Biochemist: The surface this antibody Fv covers on yeast Bud emergence protein 1 is a set of strands, flanked by a charged loop and short stretches of helix.

The target sequence is: GPLGSLYAIVLYDFKAEKADELTTYVGENLFICAHHNCEWFIAKPIGRLGGPGLVPVGFVSIIDIATGYATGNDVIEDIKSVNLPTVQEWKSNIARYKASNISLGSVE

The starting VH and VL are: VH: QVQLVQSGAEVKKPGASVKVSCKASGYNINAGSIQWVRQAPGQGLEWMGEIVPYFGITEYTENFKDRVTMTRDTSTSTVYMELSSLRSEDTAVYYCARQLLTLEGHYYMDVWGQGTLVTVSS VL: DIQMTQSPSSLSASVGDRVTITCGASENIDDDVNWYQQKPGKAPKLLIYGADSLEDGVPSRFSGSGSGTDFTLTISSLQPEDFATYYCQNSWELPYTFGQGTKVEIK

The predicted pose of the binder on its target:
Amino acid sequence: GPLGSLYAIVLYDFKAEKADELTTYVGENLFICAHHNCEWFIAKPIGRLGGPGLVPVGFVSIIDIATGYATGNDVIEDIKSVNLPTVQEWKSNIARYKASNISLGSVE
Amino acid sequence: QVQLVQSGAEVKKPGASVKVSCKASGYNINAGSIQWVRQAPGQGLEWMGEIVPYFGITEYTENFKDRVTMTRDTSTSTVYMELSSLRSEDTAVYYCARQLLTLEGHYYMDVWGQGTLVTVSS
Amino acid sequence: DIQMTQSPSSLSASVGDRVTITCGASENIDDDVNWYQQKPGKAPKLLIYGADSLEDGVPSRFSGSGSGTDFTLTISSLQPEDFATYYCQNSWELPYTFGQGTKVEIK
């Protein structure tokens, strides 16, 4: 997306243990909104309600939308290539939109 | 249930090395990171370093970086901490702990291993 | 490195008392403070994360507050099972340093 986002496919089931985590299933597609130290992604499922929530970076494969295939890159390279925001940057953008009376896409 | 089970107590002489294992069960060890914290007898907690098992990336405190090596074997859901050039001051209980993250960006250690006593005596 | 200084180093209190433990950080760490309880011979147990968020399964008599450099753990009505040592921890930046600990004894 235009604000430095990624798309991914889930490689391994991830069962949320904490309220902030997003349960995901193998084969699902995720929209990746942000990262924390390249260890965790903030993600939303595509095609169902859910999120945003935390998913470990090692549980997904980043997809190149132009080709439809996995990028084949180190995940750190993919994060840098689109300037994926950190959690703090992502939260700041949401707060700024709310303060300007601009509706952000609902996570519902 | 999520557990971290550590290897048993060890007695070492000064100058030797020790390798402590930490085996995860009940969750995929690639979710989050593993922290190592030690506690000398009667003393407080000292953070030593961390490993992110998925990448094998490590960070160590300055005090330990020349003597500690953290590794992982994800096929056995196990991480290891090896401390070399042991001295009497290294006598301590060594803990591993899982670190997780909140959506607010806060790290915290929610599950701890039972601890491994390492005694270094001359 | 961020230094975390706890006060007091030890205290004695009666069952039912309100107990307050403080933790000062050597620099601004926002709300990146965790609190742990450790009983003799046992591993630490997480109580509070992010300065004021209660970990699942921890009794509601425990609460945390503060931001910046000054943080507080409060036990609103001390119980016999709260005999333990309490540690604060910086989680703002590496190294994730701990405070020296506060030993709480029941009279």

Structural biologist: None of these binders has been made or assayed, so every structure and binding effect is a prediction. Numbering runs sequentially along each chain, not by an antibody scheme. Binder residues carry VH or VL, and each variant is compared with the parent sequence, the best design so far.

Biochemist: With VH L100R in CDR-H3, would the binder hold the target more firmly?

Structural biologist: Yes, it is predicted to. The leucine rests against target K18 and W40. Arginine keeps the W40 contact and forms salt bridges with target E17 and E21, so a long, positive side chain seems to suit this acidic loop. VH R100 joins the parent sequence.

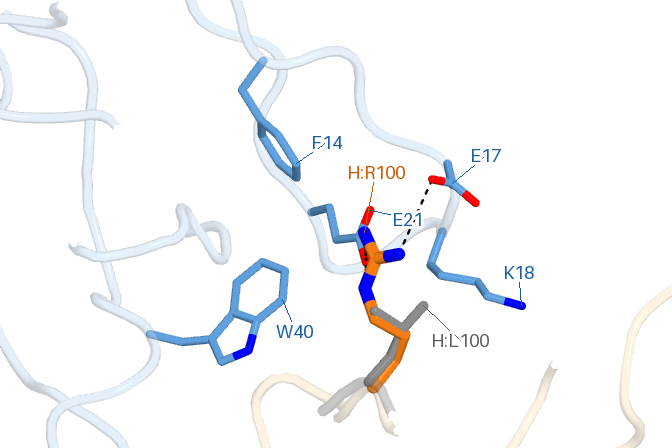
VH L100R near target E17, K18, E21 and W40, with the old side chain gray, the new one orange and target residues blue. Each close-up shows one of several predicted models, with close polar atoms joined by dashes; a bond that most other predictions lack is treated as absent in the text.

Biochemist: After VH A31F in CDR-H1 and VH L103F in CDR-H3, how does binding compare?

Structural biologist: It is predicted to be far worse. In the parent sequence, VH A31 fits against target W40, P56 and F59, while VH L103 lies along D20, I42, P52 and G53, its backbone hydrogen-bonding to D20. The variant has no reliable docked structure. Crowding by a ring is plausible, but I cannot say which mutation is responsible.

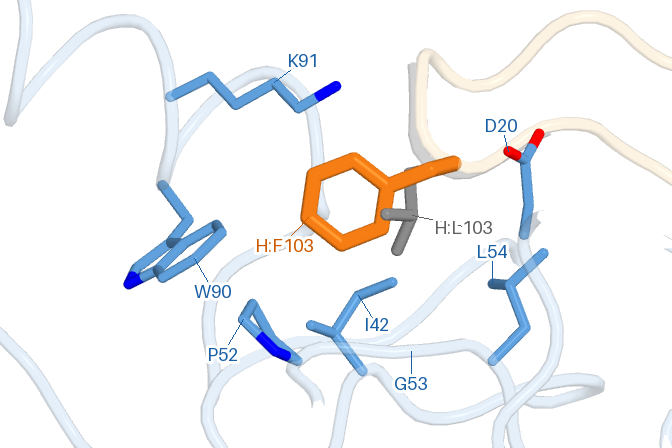
VH L103F near target D20, I42, P52, G53 and L54.

Biochemist: Is VH R100V better, worse or the same?

Structural biologist: Worse, by prediction. Valine only grazes target K18, giving up the E17 and E21 salt bridges and the W40 contact. A hydrogen bond from VH Y107 to target H36 also goes. Valine appears to lack both the reach and the charge, so arginine stays.

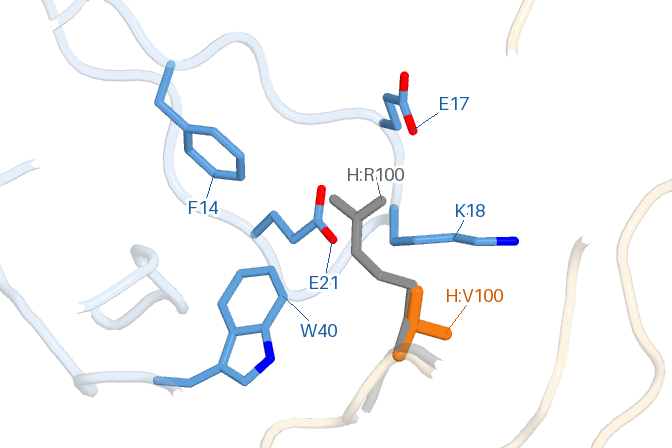
VH R100V near target E17, K18, E21 and W40.

Biochemist: Does combining VH V52I in CDR-H2 with VL W92F in CDR-L3 make a better binder?

Structural biologist: Yes, a better one in the model. VH I52 leans on target E39 as valine does, and VL F92 loses the tryptophan's faint contact with target Q88. VH Y107 loses its hydrogen bond to target H36, and VH D110 its packing against target K18. None of that explains the gain. Both mutations are carried forward.

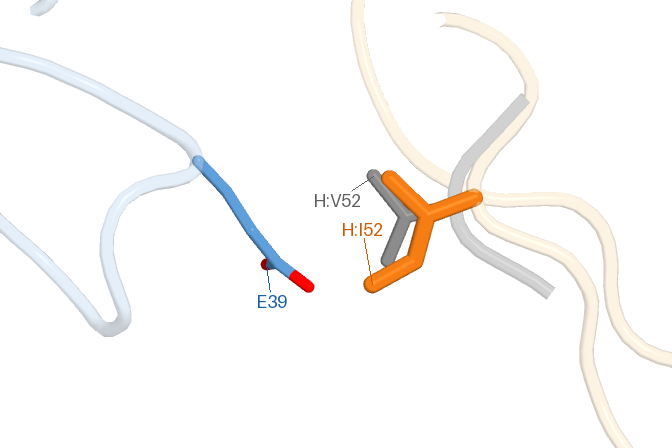
VH V52I beside target E39.

Biochemist: What does VH Y54H in CDR-H2 do to binding?

Structural biologist: Nothing notable is predicted. Tyrosine covers target V57 and G58 in a helix, while the smaller histidine ring covers only G58. The V57 contact seems dispensable here. The parent sequence keeps tyrosine.

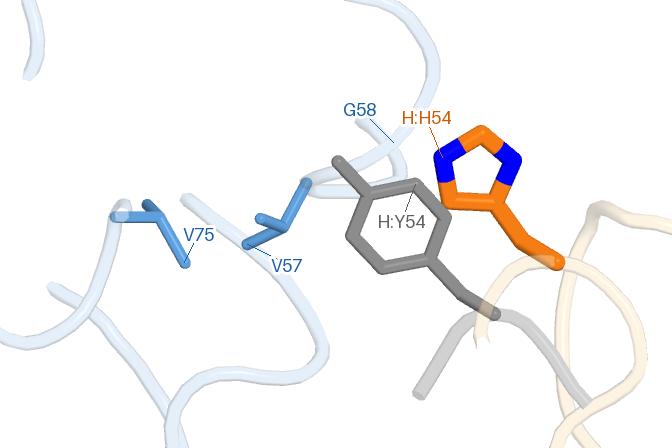
VH Y54H near target V57, G58 and V75.

Biochemist: Does the neighboring VH F55V improve binding?

Structural biologist: No, it is predicted to be roughly neutral. Phenylalanine reaches a hydrophobic patch of target V57, V75 and I76, whereas valine makes no lasting contact. That packing apparently contributes little. The mutation is not kept.

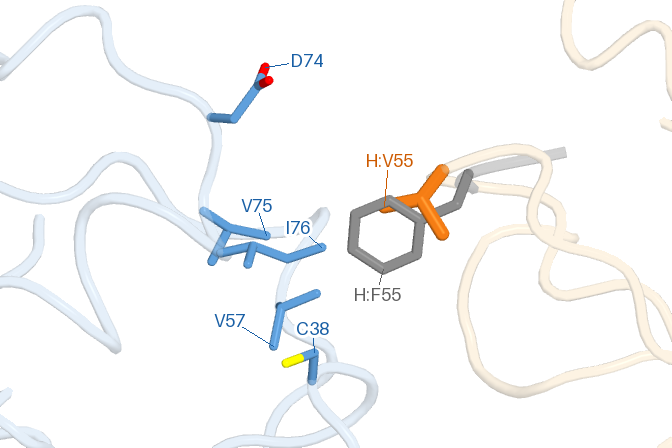
VH F55V near target V57, V75 and I76.

Biochemist: Would VH Y54L together with VH R100Q give a firmer hold?

Structural biologist: No, a far weaker one is predicted. No dependable bound structure emerges, so the new contacts are unknown. The pair removes the ring over target V57 and G58 and the charge facing E17 and E21. Losing arginine probably matters, given the valine result, but leucine at VH 54 may add to the damage. Neither is kept.

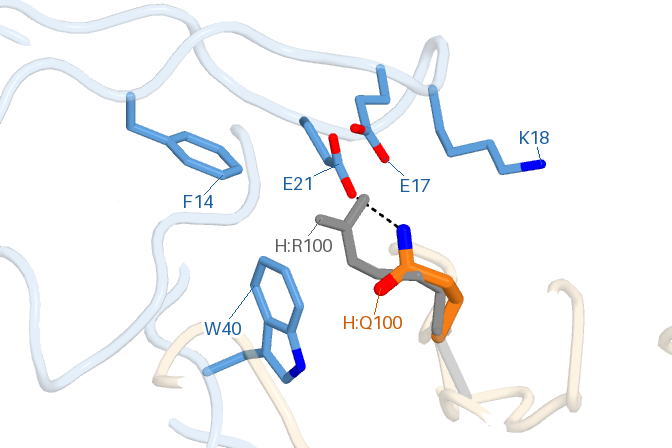
VH R100Q near target E17, K18, E21 and W40.

Biochemist: How does VH I57K in CDR-H2 compare with the parent sequence?

Structural biologist: It is predicted to bind better. Neither isoleucine nor lysine makes a sustained contact with the target, so direct contacts do not explain it. A change in the loop's shape or surface charge is only a guess. VH K57 is carried forward.

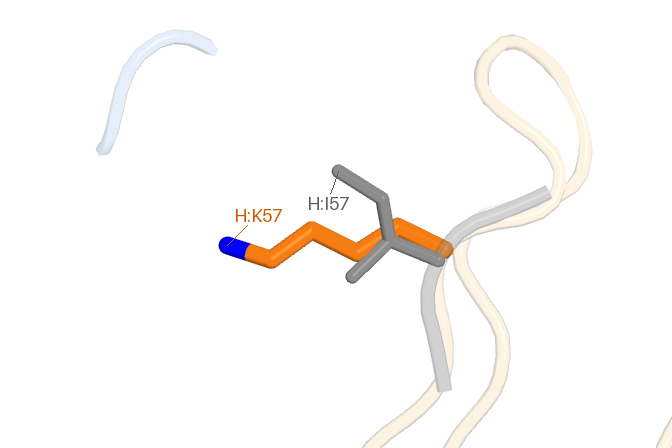
VH I57K, with no target residue close enough to be drawn.

Biochemist: Is VH Y27W with VH N28Q, both in CDR-H1, better, worse or the same?

Structural biologist: The same, by prediction. Tryptophan only brushes target E17, as tyrosine does, and glutamine takes over the asparagine's contact with target F59. The larger side chains find nothing new, and the parent sequence stands.

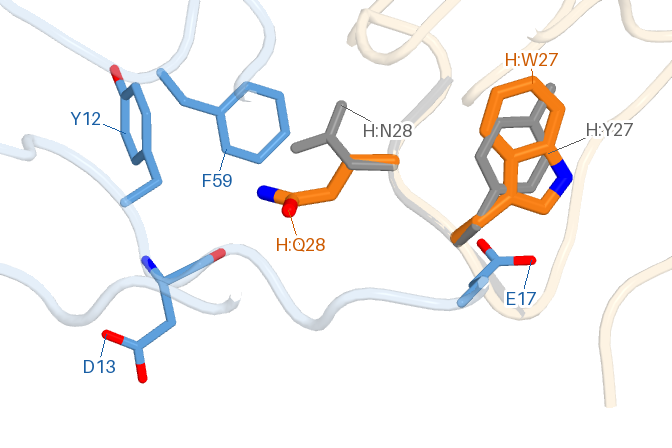
VH Y27W and VH N28Q near target Y12, D13, E17 and F59.

Biochemist: Is the variant with VH L101M and VH Y107R, both in CDR-H3, a better binder?

Structural biologist: No, the two are on par in the model. VH L101 sits against target H36, W40 and L54 on the strands, and methionine retains H36 and W40. VH Y107 lies against target H36 and hydrogen-bonds to N37 and E39, while arginine only skims N37. Those polar contacts may be expendable, though the mutations could offset each other. Neither is kept.

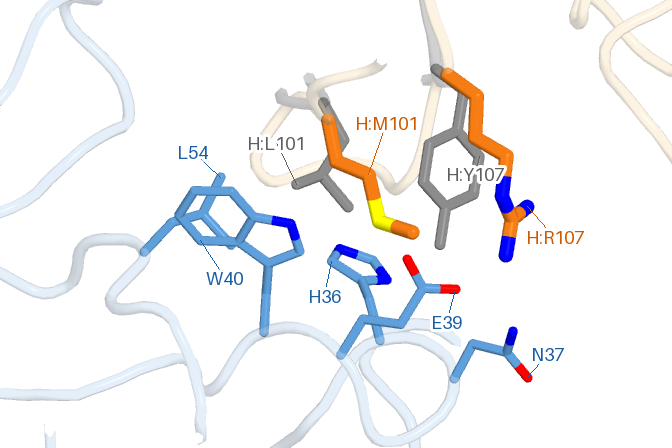
VH L101M and VH Y107R near target H36, N37, E39, W40 and L54.

Biochemist: What does VH Y107L do on its own?

Structural biologist: Predicted binding holds steady. Leucine keeps the contact with target H36 but cannot hydrogen-bond to N37 or E39. Such bonds may gain little over those the same groups would make with water. The parent sequence is unchanged.

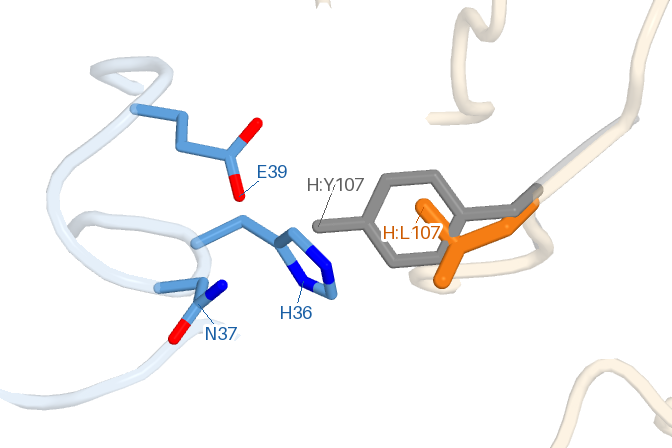
VH Y107L near target H36, N37 and E39.

Biochemist: Does VH N30L in CDR-H1 improve binding?

Structural biologist: No, it comes out roughly neutral in the prediction. Asparagine just brushes target P56 and F59, and leucine settles against F59. More hydrophobic contact with that ring brings no evident benefit, so asparagine stays.

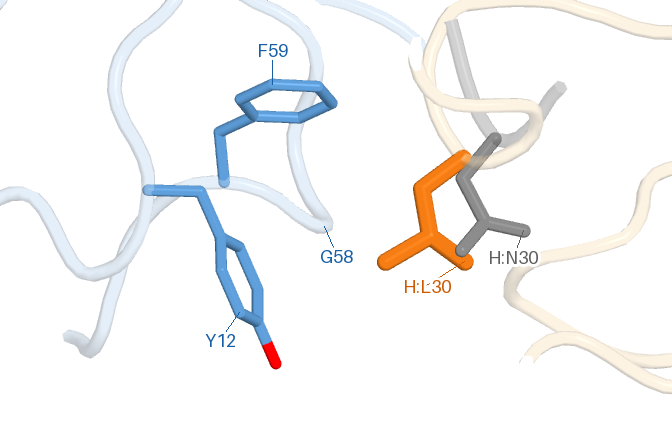
VH N30L near target Y12, G58 and F59.

Biochemist: With VH L101P, would the binder hold on more firmly?

Structural biologist: No, about as firmly as before in the model. Proline meets the same target H36, W40 and L54 as leucine. Elsewhere, VH L103 loses target G53, VH Y108 loses K18, and VH Y107 loses its hydrogen bond to E39. The site seems to accept several nonpolar shapes. Leucine remains.

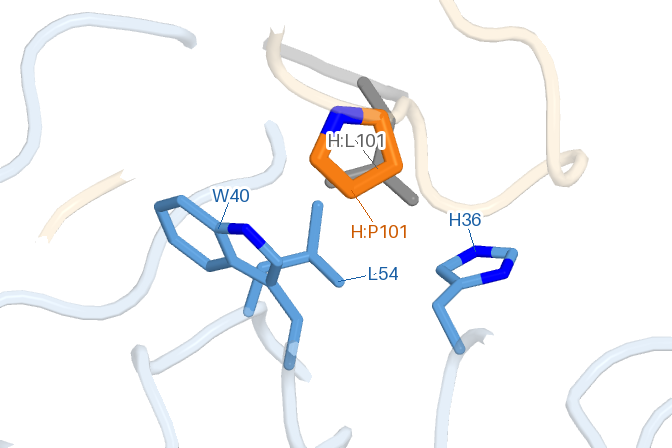
VH L101P near target H36, W40 and L54.

Biochemist: After VH Y107D, how does binding compare?

Structural biologist: It is predicted to be comparable. Aspartate replaces the tyrosine's contacts with a hydrogen bond to target H36. VH A31 shifts from target F59 toward W40, and VH Y108 leaves K18. Even a negative charge is tolerated, suggesting that little depends on this side chain. It is not kept.

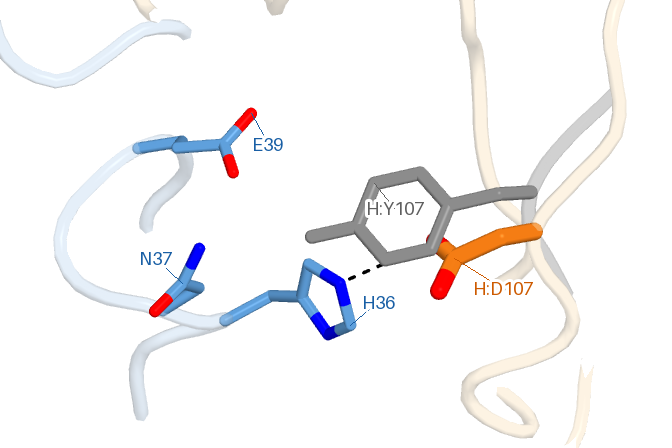
VH Y107D near target H36, N37 and E39.

Biochemist: Is the reversion VH I52V better, worse or the same?

Structural biologist: The same, as modelled. Both residues lean on target E39, although VH Y107 loses its hydrogen bond there. Isoleucine stays, but its extra carbon matters little in this background. The earlier gain may owe more to VL W92F or to the combination.

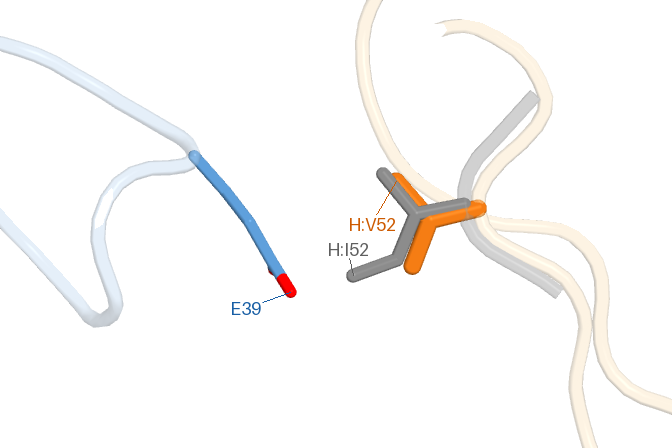
VH I52V beside target E39.

Biochemist: Does VH I52K make a better binder?

Structural biologist: No, they are predicted to be on par. Lysine keeps the packing against target E39 and adds a salt bridge to it, while VH L103 loses target G53. The cost of pulling both charges out of water may cancel the attraction. Isoleucine remains.

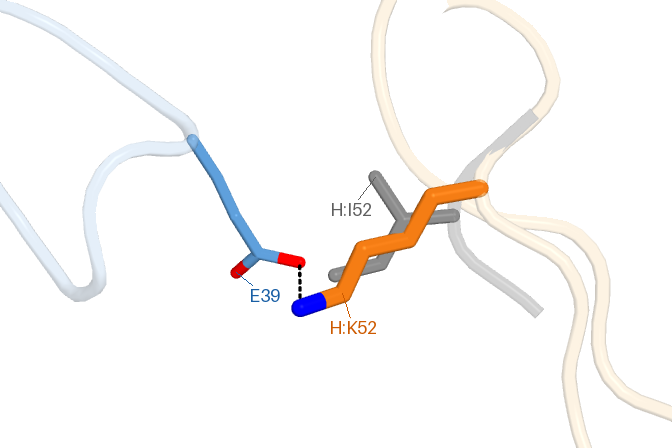
VH I52K beside target E39.

Biochemist: What do VH F55Y and VH Y107V together do to binding?

Structural biologist: They strengthen predicted binding. VH Y55 trades the phenylalanine's contacts with target V57 and V75 for C38 and I76, and hydrogen-bonds to the C38 backbone. VH V107 gives up the bonds to target N37 and E39 and only grazes H36. VH A31 gains target W40 and VH R100 fits closer against E21, while VH Y108 leaves K18. The new hydroxyl is a tempting explanation, but neither mutation appears alone. Both are carried forward.

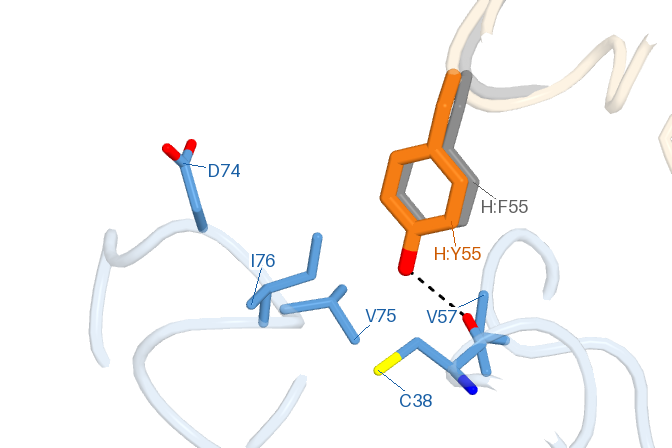
VH F55Y near target C38, V57, V75 and I76.

Biochemist: Does VH E104P with VH D110S, both in CDR-H3, improve binding?

Structural biologist: No, predicted binding is worse. Proline removes a negative charge near target D20 and makes a backbone hydrogen bond to Q88. Serine removes one near target E17, but also the aspartate's salt bridge and packing with K18. VH R100 loses packing against target E21 and W40. VH S33 gains a hydrogen bond to target E39, VH Y55 reaches V57, and VH R98 no longer crowds the positive K18, evidently without compensating. The lost salt bridge or a proline-distorted loop could be responsible. Neither mutation is kept.

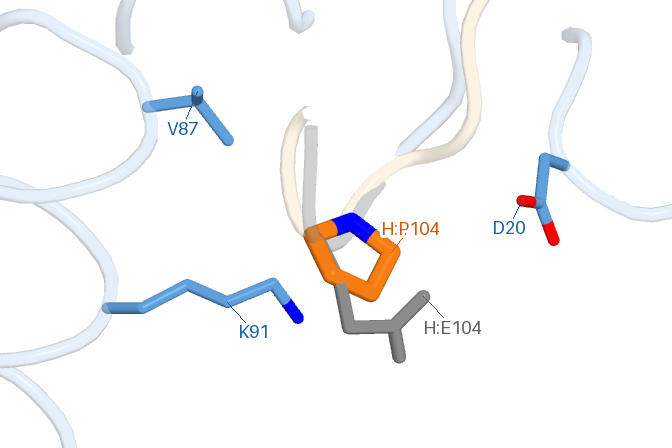
VH E104P near target D20, V87 and K91.

Biochemist: Which design is best overall?

Structural biologist: The one carrying VH V52I, F55Y, I57K, L100R and Y107V with VL W92F. It is predicted to bind far better than the start, with a confidently modelled interface.

Its sequences are: VH: QVQLVQSGAEVKKPGASVKVSCKASGYNINAGSIQWVRQAPGQGLEWMGEIIPYYGKTEYTENFKDRVTMTRDTSTSTVYMELSSLRSEDTAVYYCARQRLTLEGHVYMDVWGQGTLVTVSS VL: DIQMTQSPSSLSASVGDRVTITCGASENIDDDVNWYQQKPGKAPKLLIYGADSLEDGVPSRFSGSGSGTDFTLTISSLQPEDFATYYCQNSFELPYTFGQGTKVEIK

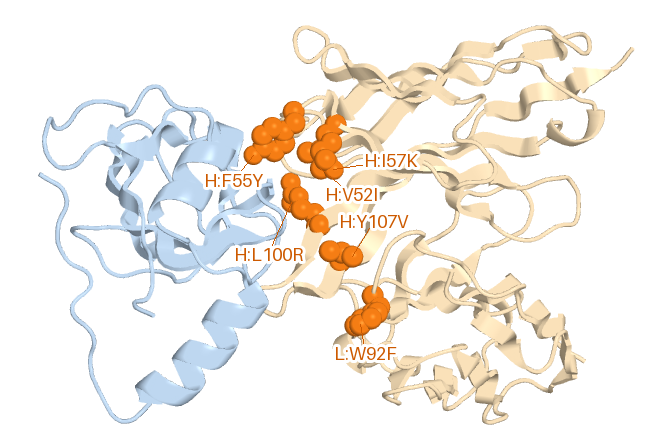
The whole final complex, with the target pale blue, the binder pale orange and side chains that differ from the start as orange spheres.

Biochemist: So what does this target want from a binder?

Structural biologist: The predictions favor matching its charged loop, most clearly with arginine at VH 100, which pairs with target E17 and E21 and lies against W40. VH R98 also pairs with E17, while VH D110 and VL E55 pair with K18. Nonpolar side chains cover the strands: leucine or a similar residue at VH 101 against target H36, W40 and L54, and leucine at VH 103 against I42, G53 and L54. A small VH A31 fits by target W40, P56 and F59, and a ring at VH 54 covers G58.

They also favor tyrosine at VH 55, bonded to the target C38 backbone, paired with valine at VH 107. Lysine at VH 57 and the pairing of VH I52 with VL F92 help for reasons the contacts do not show. VH 52 and 107 accept varied chemistry, and extra contact with target E39 or F59 earns little. The predictions argue against removing VH R100, placing phenylalanines at both VH 31 and 103, or combining proline at VH 104 with the loss of VH D110.